The binder covers a largely helical patch on a peptidase MA-like domain-containing protein from Desulfuromonas. One target helix presents a mix of greasy and charged side chains, and neighbouring loops add an aromatic ring, prolines and exposed backbone.

Target sequence: MMRAARLALATLLCVALATNAFGLELKTRFATVEYERPEDLRTFNKKLRLGSFSFLFGKRNQLTVEEEVGSKVDKLNGRVQEILEMFPRRLRYKIVLVPSRGEVQQVYRRQYGTNVDFIAFYAPETDTVYVSVSDIKLTVLAHELAHVVINHYFENAPPVKIHEVLAQYVEAQMEL

Starting design, a 67-residue minibinder: MERFKFKSEEERKIFIDLFSEAMEKYRELASDIEDSEEQEKMFKDYFETPLEYIDEGSIEEFKEFLK

Backbone model:
Amino acid sequence: MMRAARLALATLLCVALATNAFGLELKTRFATVEYERPEDLRTFNKKLRLGSFSFLFGKRNQLTVEEEVGSKVDKLNGRVQEILEMFPRRLRYKIVLVPSRGEVQQVYRRQYGTNVDFIAFYAPETDTVYVSVSDIKLTVLAHELAHVVINHYFENAPPVKIHEVLAQYVEAQMEL
Amino acid sequence: MERFKFKSEEERKIFIDLFSEAMEKYRELASDIEDSEEQEKMFKDYFETPLEYIDEGSIEEFKEFLK
């Protein structure tokens, strides 16, 4: 009796821990968006206000949060490609949503060994854009998507300085 | 590494406007190029000089390049 009860308890605990370890994933045409909680995706969606582009999405109440995020991210990427006139074939990349700027800074420090004040950044080594959902803005995401597009367009990536000038050019065009 | 930053917001606005003009001229020059390897080479060749001017802060040289 007591041995069977302890085994059953241990089995339930292992199942509960396993289910809590899984992240969530949204696949779009260009991106895989990874996030831990549904509210992170909802917050991300709210921060991506397209302004003058809102007419491209139609009525918001006809889309799920997942559909809306996927449409926004892919249309923003498409706009970045148009601004740069760079059209990579078979573009796939990852977006990882984290709750805050502090977690973005921790990821950056672990990967590059320095402290930064970024709310988002692109890591070409893993083809991943890290995003603080509490701080993100459309122009900041467009800046990082410029790095994604440039990295996928050129076989031999240009110097980091060229990347940054192009990304700032994209920001300026988005603000028009 | 840290991101490239212009010396001031004023310098950034000037150079980004010049870079936008360069992009317009580049697009006209490259409008007939459809091969992706040729597009990559022409882009890098065209922008090598403007990016040196940005790095140096050479506003008047960049303006002359655009003429």

Every structure and binding outcome here comes from computation, not from measurement. Each variant is built on the running best and compared with it. Replaced residues always belong to the binder, and the partners they touch belong to the target.

The first replacement is Phe6 to Leu, in the binder's N-terminal loop, where the ring rests against target Gln168. Predicted affinity decreases sharply, and the variant cannot be placed reliably on the target. One lost contact hardly explains so much, so the ring may also support the binder's own structure.

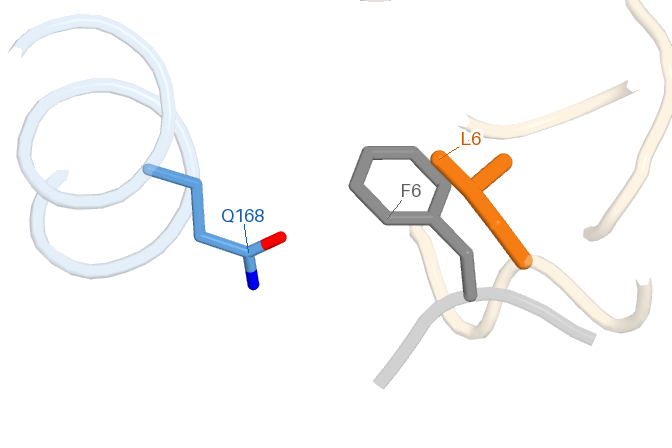
Phe6 to Leu beside target Gln168, overlaid on the earlier pose, with the old side chain gray, the new one orange and target residues blue. Throughout, dashed lines are the polar contacts of just the one model drawn; the text goes by what most predictions agree on, which may be fewer bonds.

Ser36 to Lys and Lys44 to Phe both alter the binder's second helix. Ser36 has no lasting partner, while Lys44 lies against target Phe154 and hydrogen-bonds to the backbone of Asn156. The pair brings a predicted gain and becomes the running best. Lys36 reaches Tyr153 and bonds to its backbone, and Phe44 covers Phe154, Pro158 and Pro159. An aromatic ring suits that nonpolar ledge, though either replacement could be responsible.

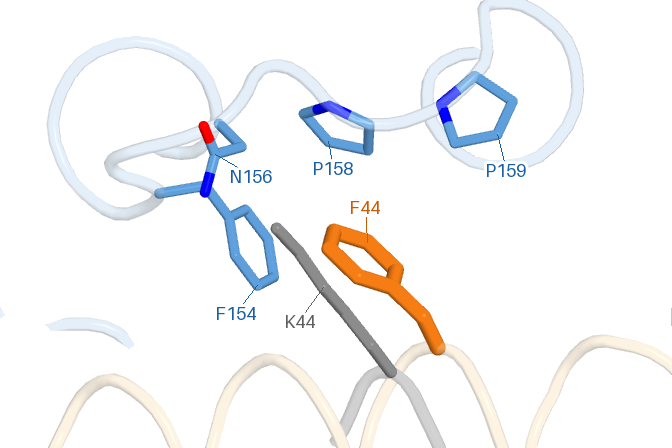
Lys44 to Phe, with target Phe154, Asn156, Pro158 and Pro159.

Next, Phe6 to Met is combined with Phe43 to Ile. Phe6 touches target Gln168, and Phe43, on the second helix, nestles among Met86, Phe154, Ile162 and Leu166. The predicted loss is large, and no dependable binding mode emerges. Isoleucine may underfill that hydrophobic pocket, but the change at position 6 could suffice.

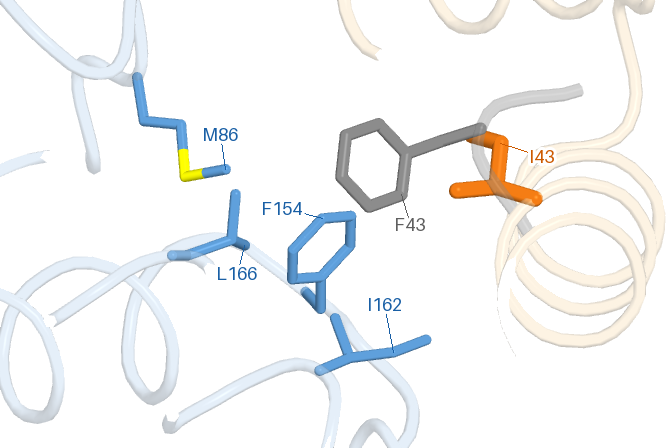
Phe43 to Ile, with target Met86, Phe154, Ile162 and Leu166.

Glu2 to Lys changes a loop residue that grazes target Tyr108 and Val160, while Met23 to Gln changes a first-helix residue lying against Leu166 and Tyr169. This variant comes out far behind in the prediction. Lys2 makes a backbone hydrogen bond with Gln168, and Gln23 bonds to the backbone of Leu84, but the methionine's packing is gone and binder Arg3 loses its salt bridge to target Glu144. Putting a polar amide in a greasy site is one plausible cost.

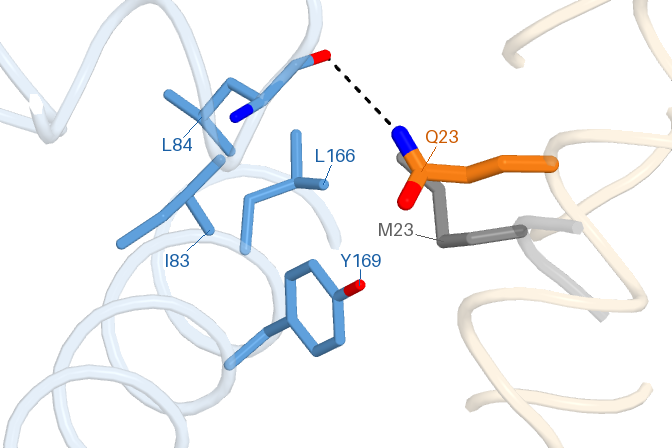
Met23 to Gln, with target Ile83, Leu84, Leu166 and Tyr169.

Arg27 to Asn, Lys36 to Gly and Phe47 to Leu arrive together. Arg27, on the first helix, forms a salt bridge with target Glu85 and hydrogen bonds with Tyr169 and the Ile83 backbone. Lys36 holds Tyr153, and Phe47 brushes Ile162. The combination is predicted to be strongly deleterious. Asn27 still bonds to Glu85 but has no charge, and neither Gly36 nor Leu47 keeps a partner. Any of these losses may contribute.

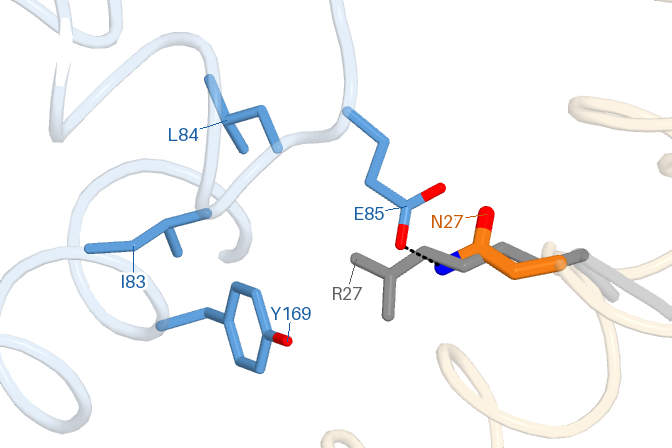
Arg27 to Asn, with target Ile83, Leu84, Glu85 and Tyr169.

Arg27 to Tyr changes the same partner of target Glu85 on its own. Predicted affinity decreases. The tyrosine leans on Glu85 and bonds to the Leu84 backbone, but cannot form a salt bridge. Both replacements at this position remove the positive charge, which suggests that it matters.

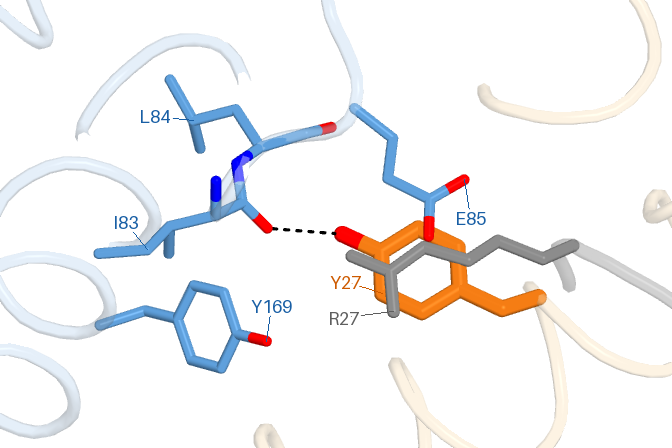
Arg27 to Tyr, with target Ile83, Leu84, Glu85 and Tyr169.

Another variant joins Phe4 to Val, Tyr26 to Phe and Ile33 to Val. Only Phe4, in the N-terminal loop, engages the target, lying on Glu164 and making a backbone hydrogen bond with Gln168. The set is predicted to be neutral and is not kept. Val4 preserves the bond and now touches Val165, while the other two remain out of contact. A backbone bond needs no particular side chain, which may explain the tolerance.

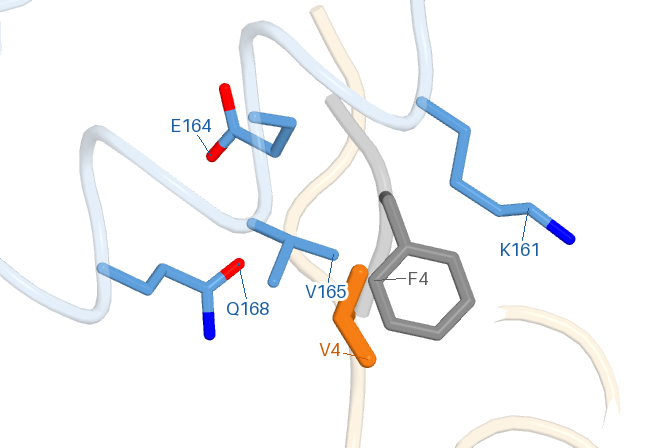
Phe4 to Val, with target Lys161, Glu164, Val165 and Gln168.

Phe43 to Arg and Phe44 to Tyr alter adjacent rings, one in the pocket by target Met86 and Leu166, the other on Phe154 and the prolines. A large predicted loss follows, and the binder shifts position. Arg43 bonds to Tyr153 and the Glu85 backbone, and Tyr44 finds no stable partner. The hydrophobic pocket probably cannot accommodate a charge, although the tyrosine may share the blame.

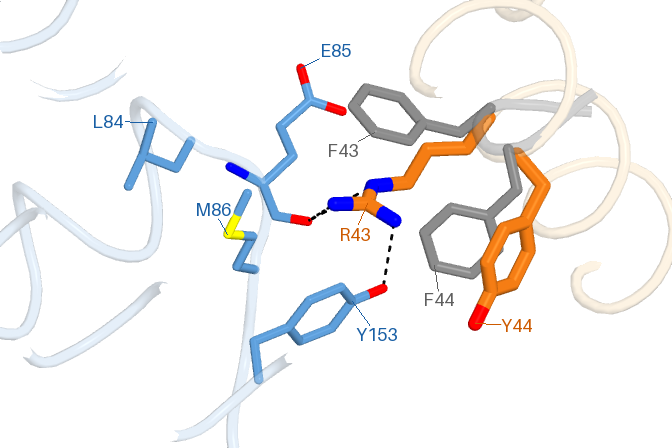
Phe43 to Arg and Phe44 to Tyr, with the old binder overlaid on the new pose, beside target Leu84, Glu85, Met86 and Tyr153.

Leu51 to Val shortens a second-helix side chain that meets target Lys161, Ile162 and Val165. Predicted affinity increases, making this the running best. Valine keeps all three partners, so its own contacts do not explain the gain. The binder may settle differently, since its Arg12 and Ile16 now reach target Ala172.

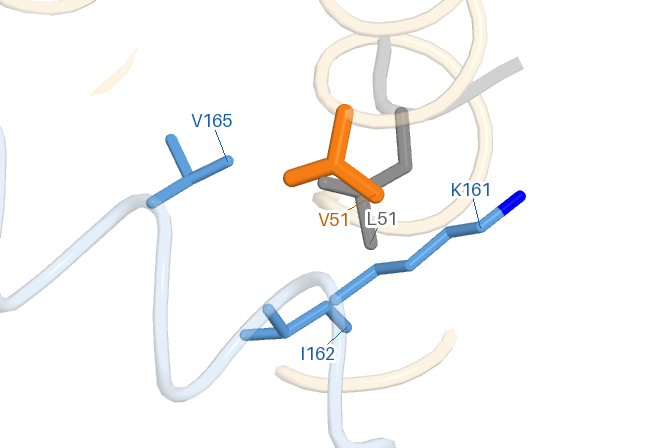
Leu51 to Val, with target Lys161, Ile162 and Val165.

Ser20 to Gly removes a small first-helix side chain that sits against target Tyr169. Predicted affinity is essentially unchanged, and the serine stays. Glycine only skims the ring, suggesting that the original contact contributes little.

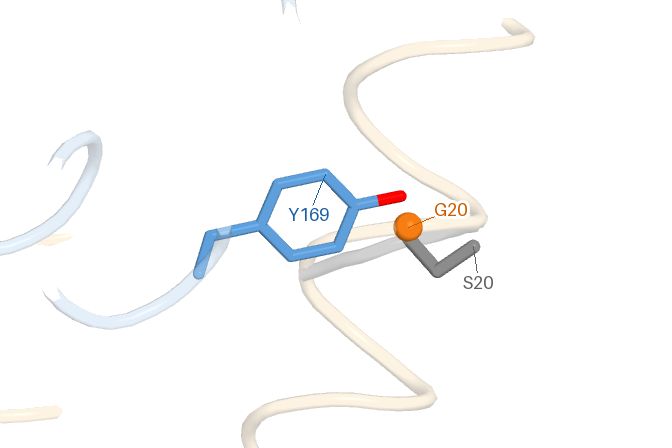
Ser20 to Gly, with target Tyr169.

Ile16 to Phe, Ser31 to Lys and Asp55 to Glu are tried as a group. Ile16, on the first helix, touches target Tyr169 and Ala172, Ser31 has no regular partner, and Asp55, on the second helix, forms a salt bridge with Lys161. The variant comes out ahead in the prediction, and all three replacements carry forward. Phe16 spans Val165, Gln168, Tyr169 and Ala172, Lys31 makes no lasting contact, and Glu55 keeps the bridge. Binder Arg3 also trades target Glu144 for Glu171. The ring's broader coverage is an appealing explanation, but it is not tested alone.

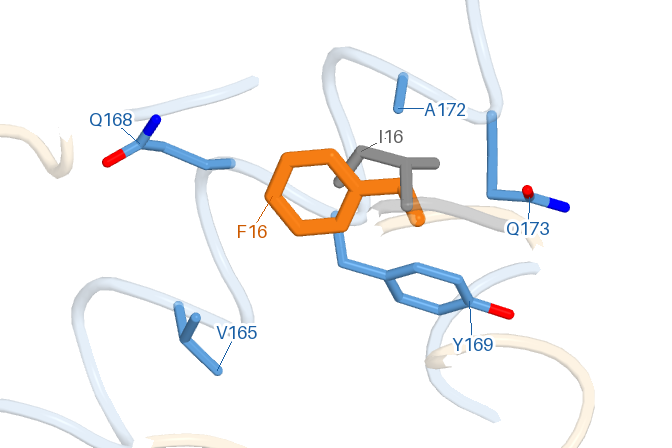
Ile16 to Phe, with target Val165, Gln168, Tyr169, Ala172 and Gln173.

Phe6 to His is paired with Phe19 to Ile. By now Phe6 only brushes target Gln168, whereas Phe19, on the first helix, lies across Val165, Leu166 and Tyr169. Predicted affinity decreases steeply. His6 has no consistent contact, and Ile19 retains only Tyr169. Reduced hydrophobic coverage is a likely cost, though every variant that changes Phe6 has fared badly.

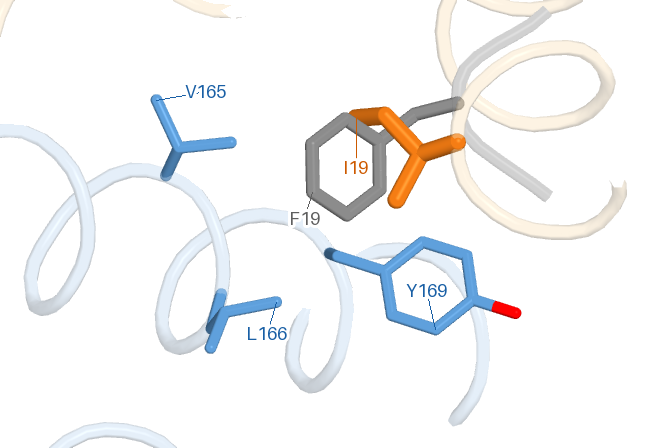
Phe19 to Ile, with target Val165, Leu166 and Tyr169.

Met23 to Tyr comes with Glu37 to Asp. Met23 fits among target Leu84, Leu166 and Tyr169, while Glu37, on the second helix, has no settled partner. The result is a large predicted loss, with no trustworthy placement of the binder. Tyrosine may be too bulky or polar here. Like the earlier glutamine, it hints at a preference for a flexible nonpolar chain, though neither is tested singly.

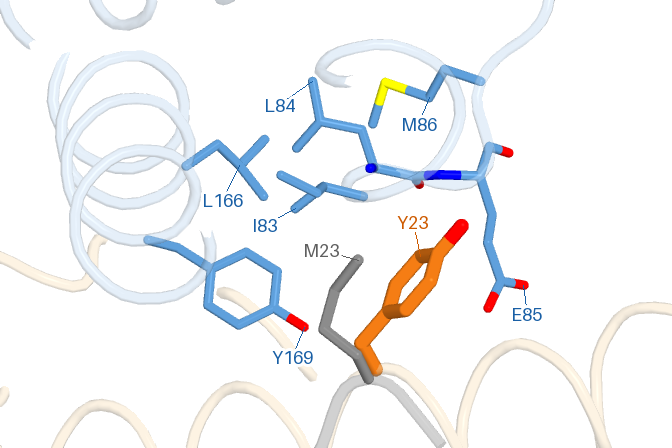
Met23 to Tyr, overlaid on the earlier pose, with target Ile83, Leu84, Glu85, Met86, Leu166 and Tyr169.

Glu40 to Asp shortens a second-helix residue that touches target Phe154 and bonds to the backbones of Glu155 and Asn156, close to the negative charge of Glu155. It is predicted to be neutral and is not adopted. Asp40 keeps Phe154 and the Glu155 backbone bond. Less charge repulsion may offset the lost bond to Asn156.

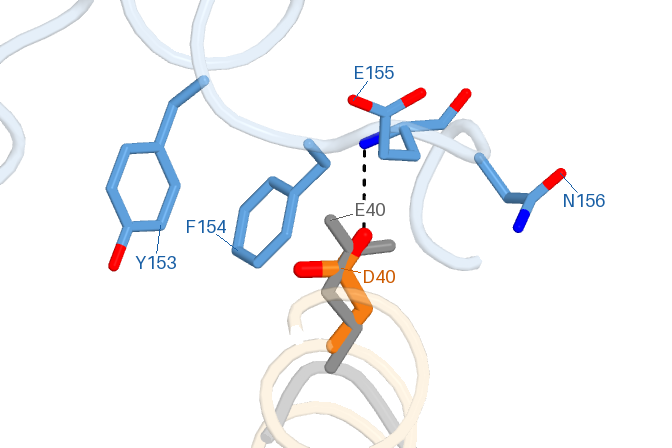
Glu40 to Asp, with target Tyr153, Phe154, Glu155 and Asn156.

Ser20 to Phe puts a ring where serine meets target Tyr169. The prediction shows neither a clear gain nor a clear loss, so the running best stands. Phe20 touches the same tyrosine and nothing more. Together with the glycine result, this suggests that size matters little here.

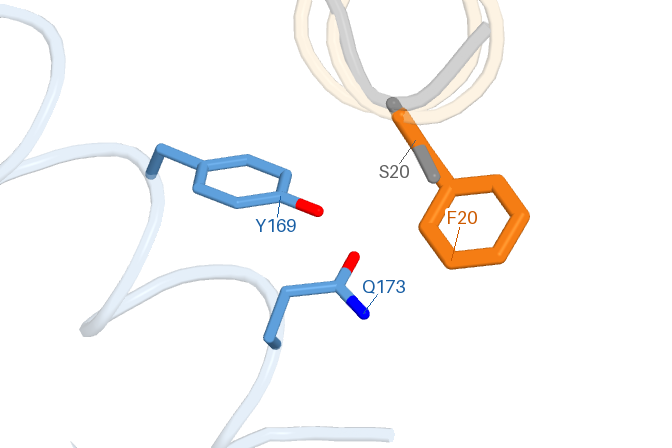
Ser20 to Phe, with target Tyr169 and Gln173.

Glu37 to Met swaps an acid with no stable target contact for a nonpolar chain. The variant comes out level in the prediction and is set aside. Met37 reaches target Glu155 while binder Lys36 loses touch with it, so one contact may simply replace another.

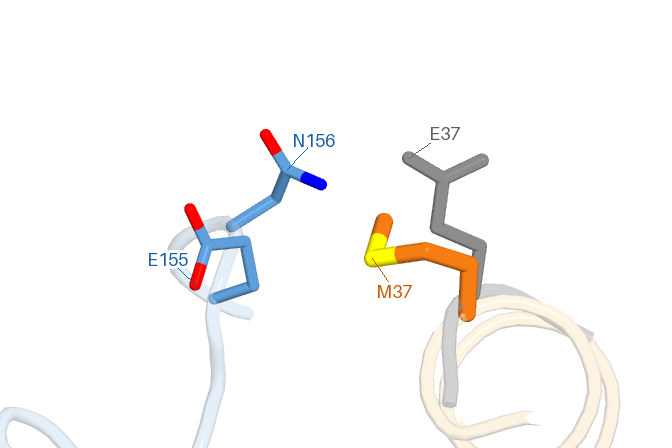
Glu37 to Met, with target Glu155 and Asn156.

The best design overall carries Ile16 to Phe, Ser31 to Lys, Ser36 to Lys, Lys44 to Phe, Leu51 to Val and Asp55 to Glu. Its predicted affinity is far above that of the starting design, and its interface is modelled with confidence.

Final sequence: MERFKFKSEEERKIFFDLFSEAMEKYRELAKDIEDKEEQEKMFFDYFETPVEYIEEGSIEEFKEFLK

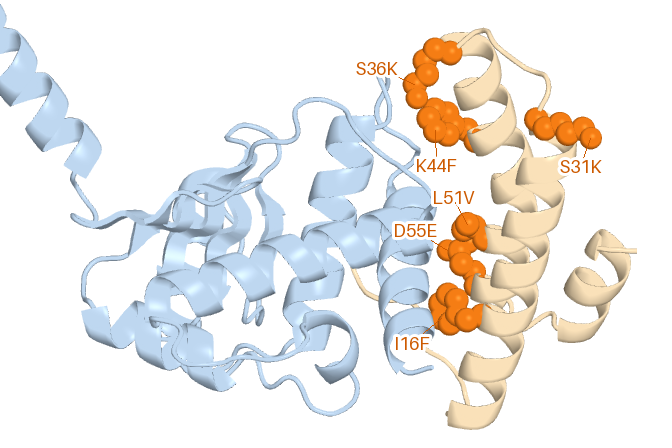
The whole final complex, with the target pale blue, the binder pale orange and side chains that differ from the start as orange spheres.

On this target, the predictions favor a hydrophobic centre with matched charges at its edges. Binder Phe16 and Phe19 cover the target helix around Val165 and Tyr169, with flexible Met23 alongside. Binder Phe43 fills the pocket between target Met86, Phe154 and Leu166, and Phe44 covers the proline ledge. Several of these preferences rest on combined replacements, but the single change at binder position 51 favors compact valine over leucine.

At the rim, the favored design has Arg27 facing target Glu85, an acid at position 55 facing target Lys161, and Lys36 and Glu40 bonding to the target's loop backbone. Binder positions 4, 20 and 37 appear tolerant, and position 40 accepts either acid. The predictions argue against neutralizing position 27, putting smaller or more polar side chains at 19 and 43, making 23 polar or bulky, and replacing Phe6, however little of the target it touches.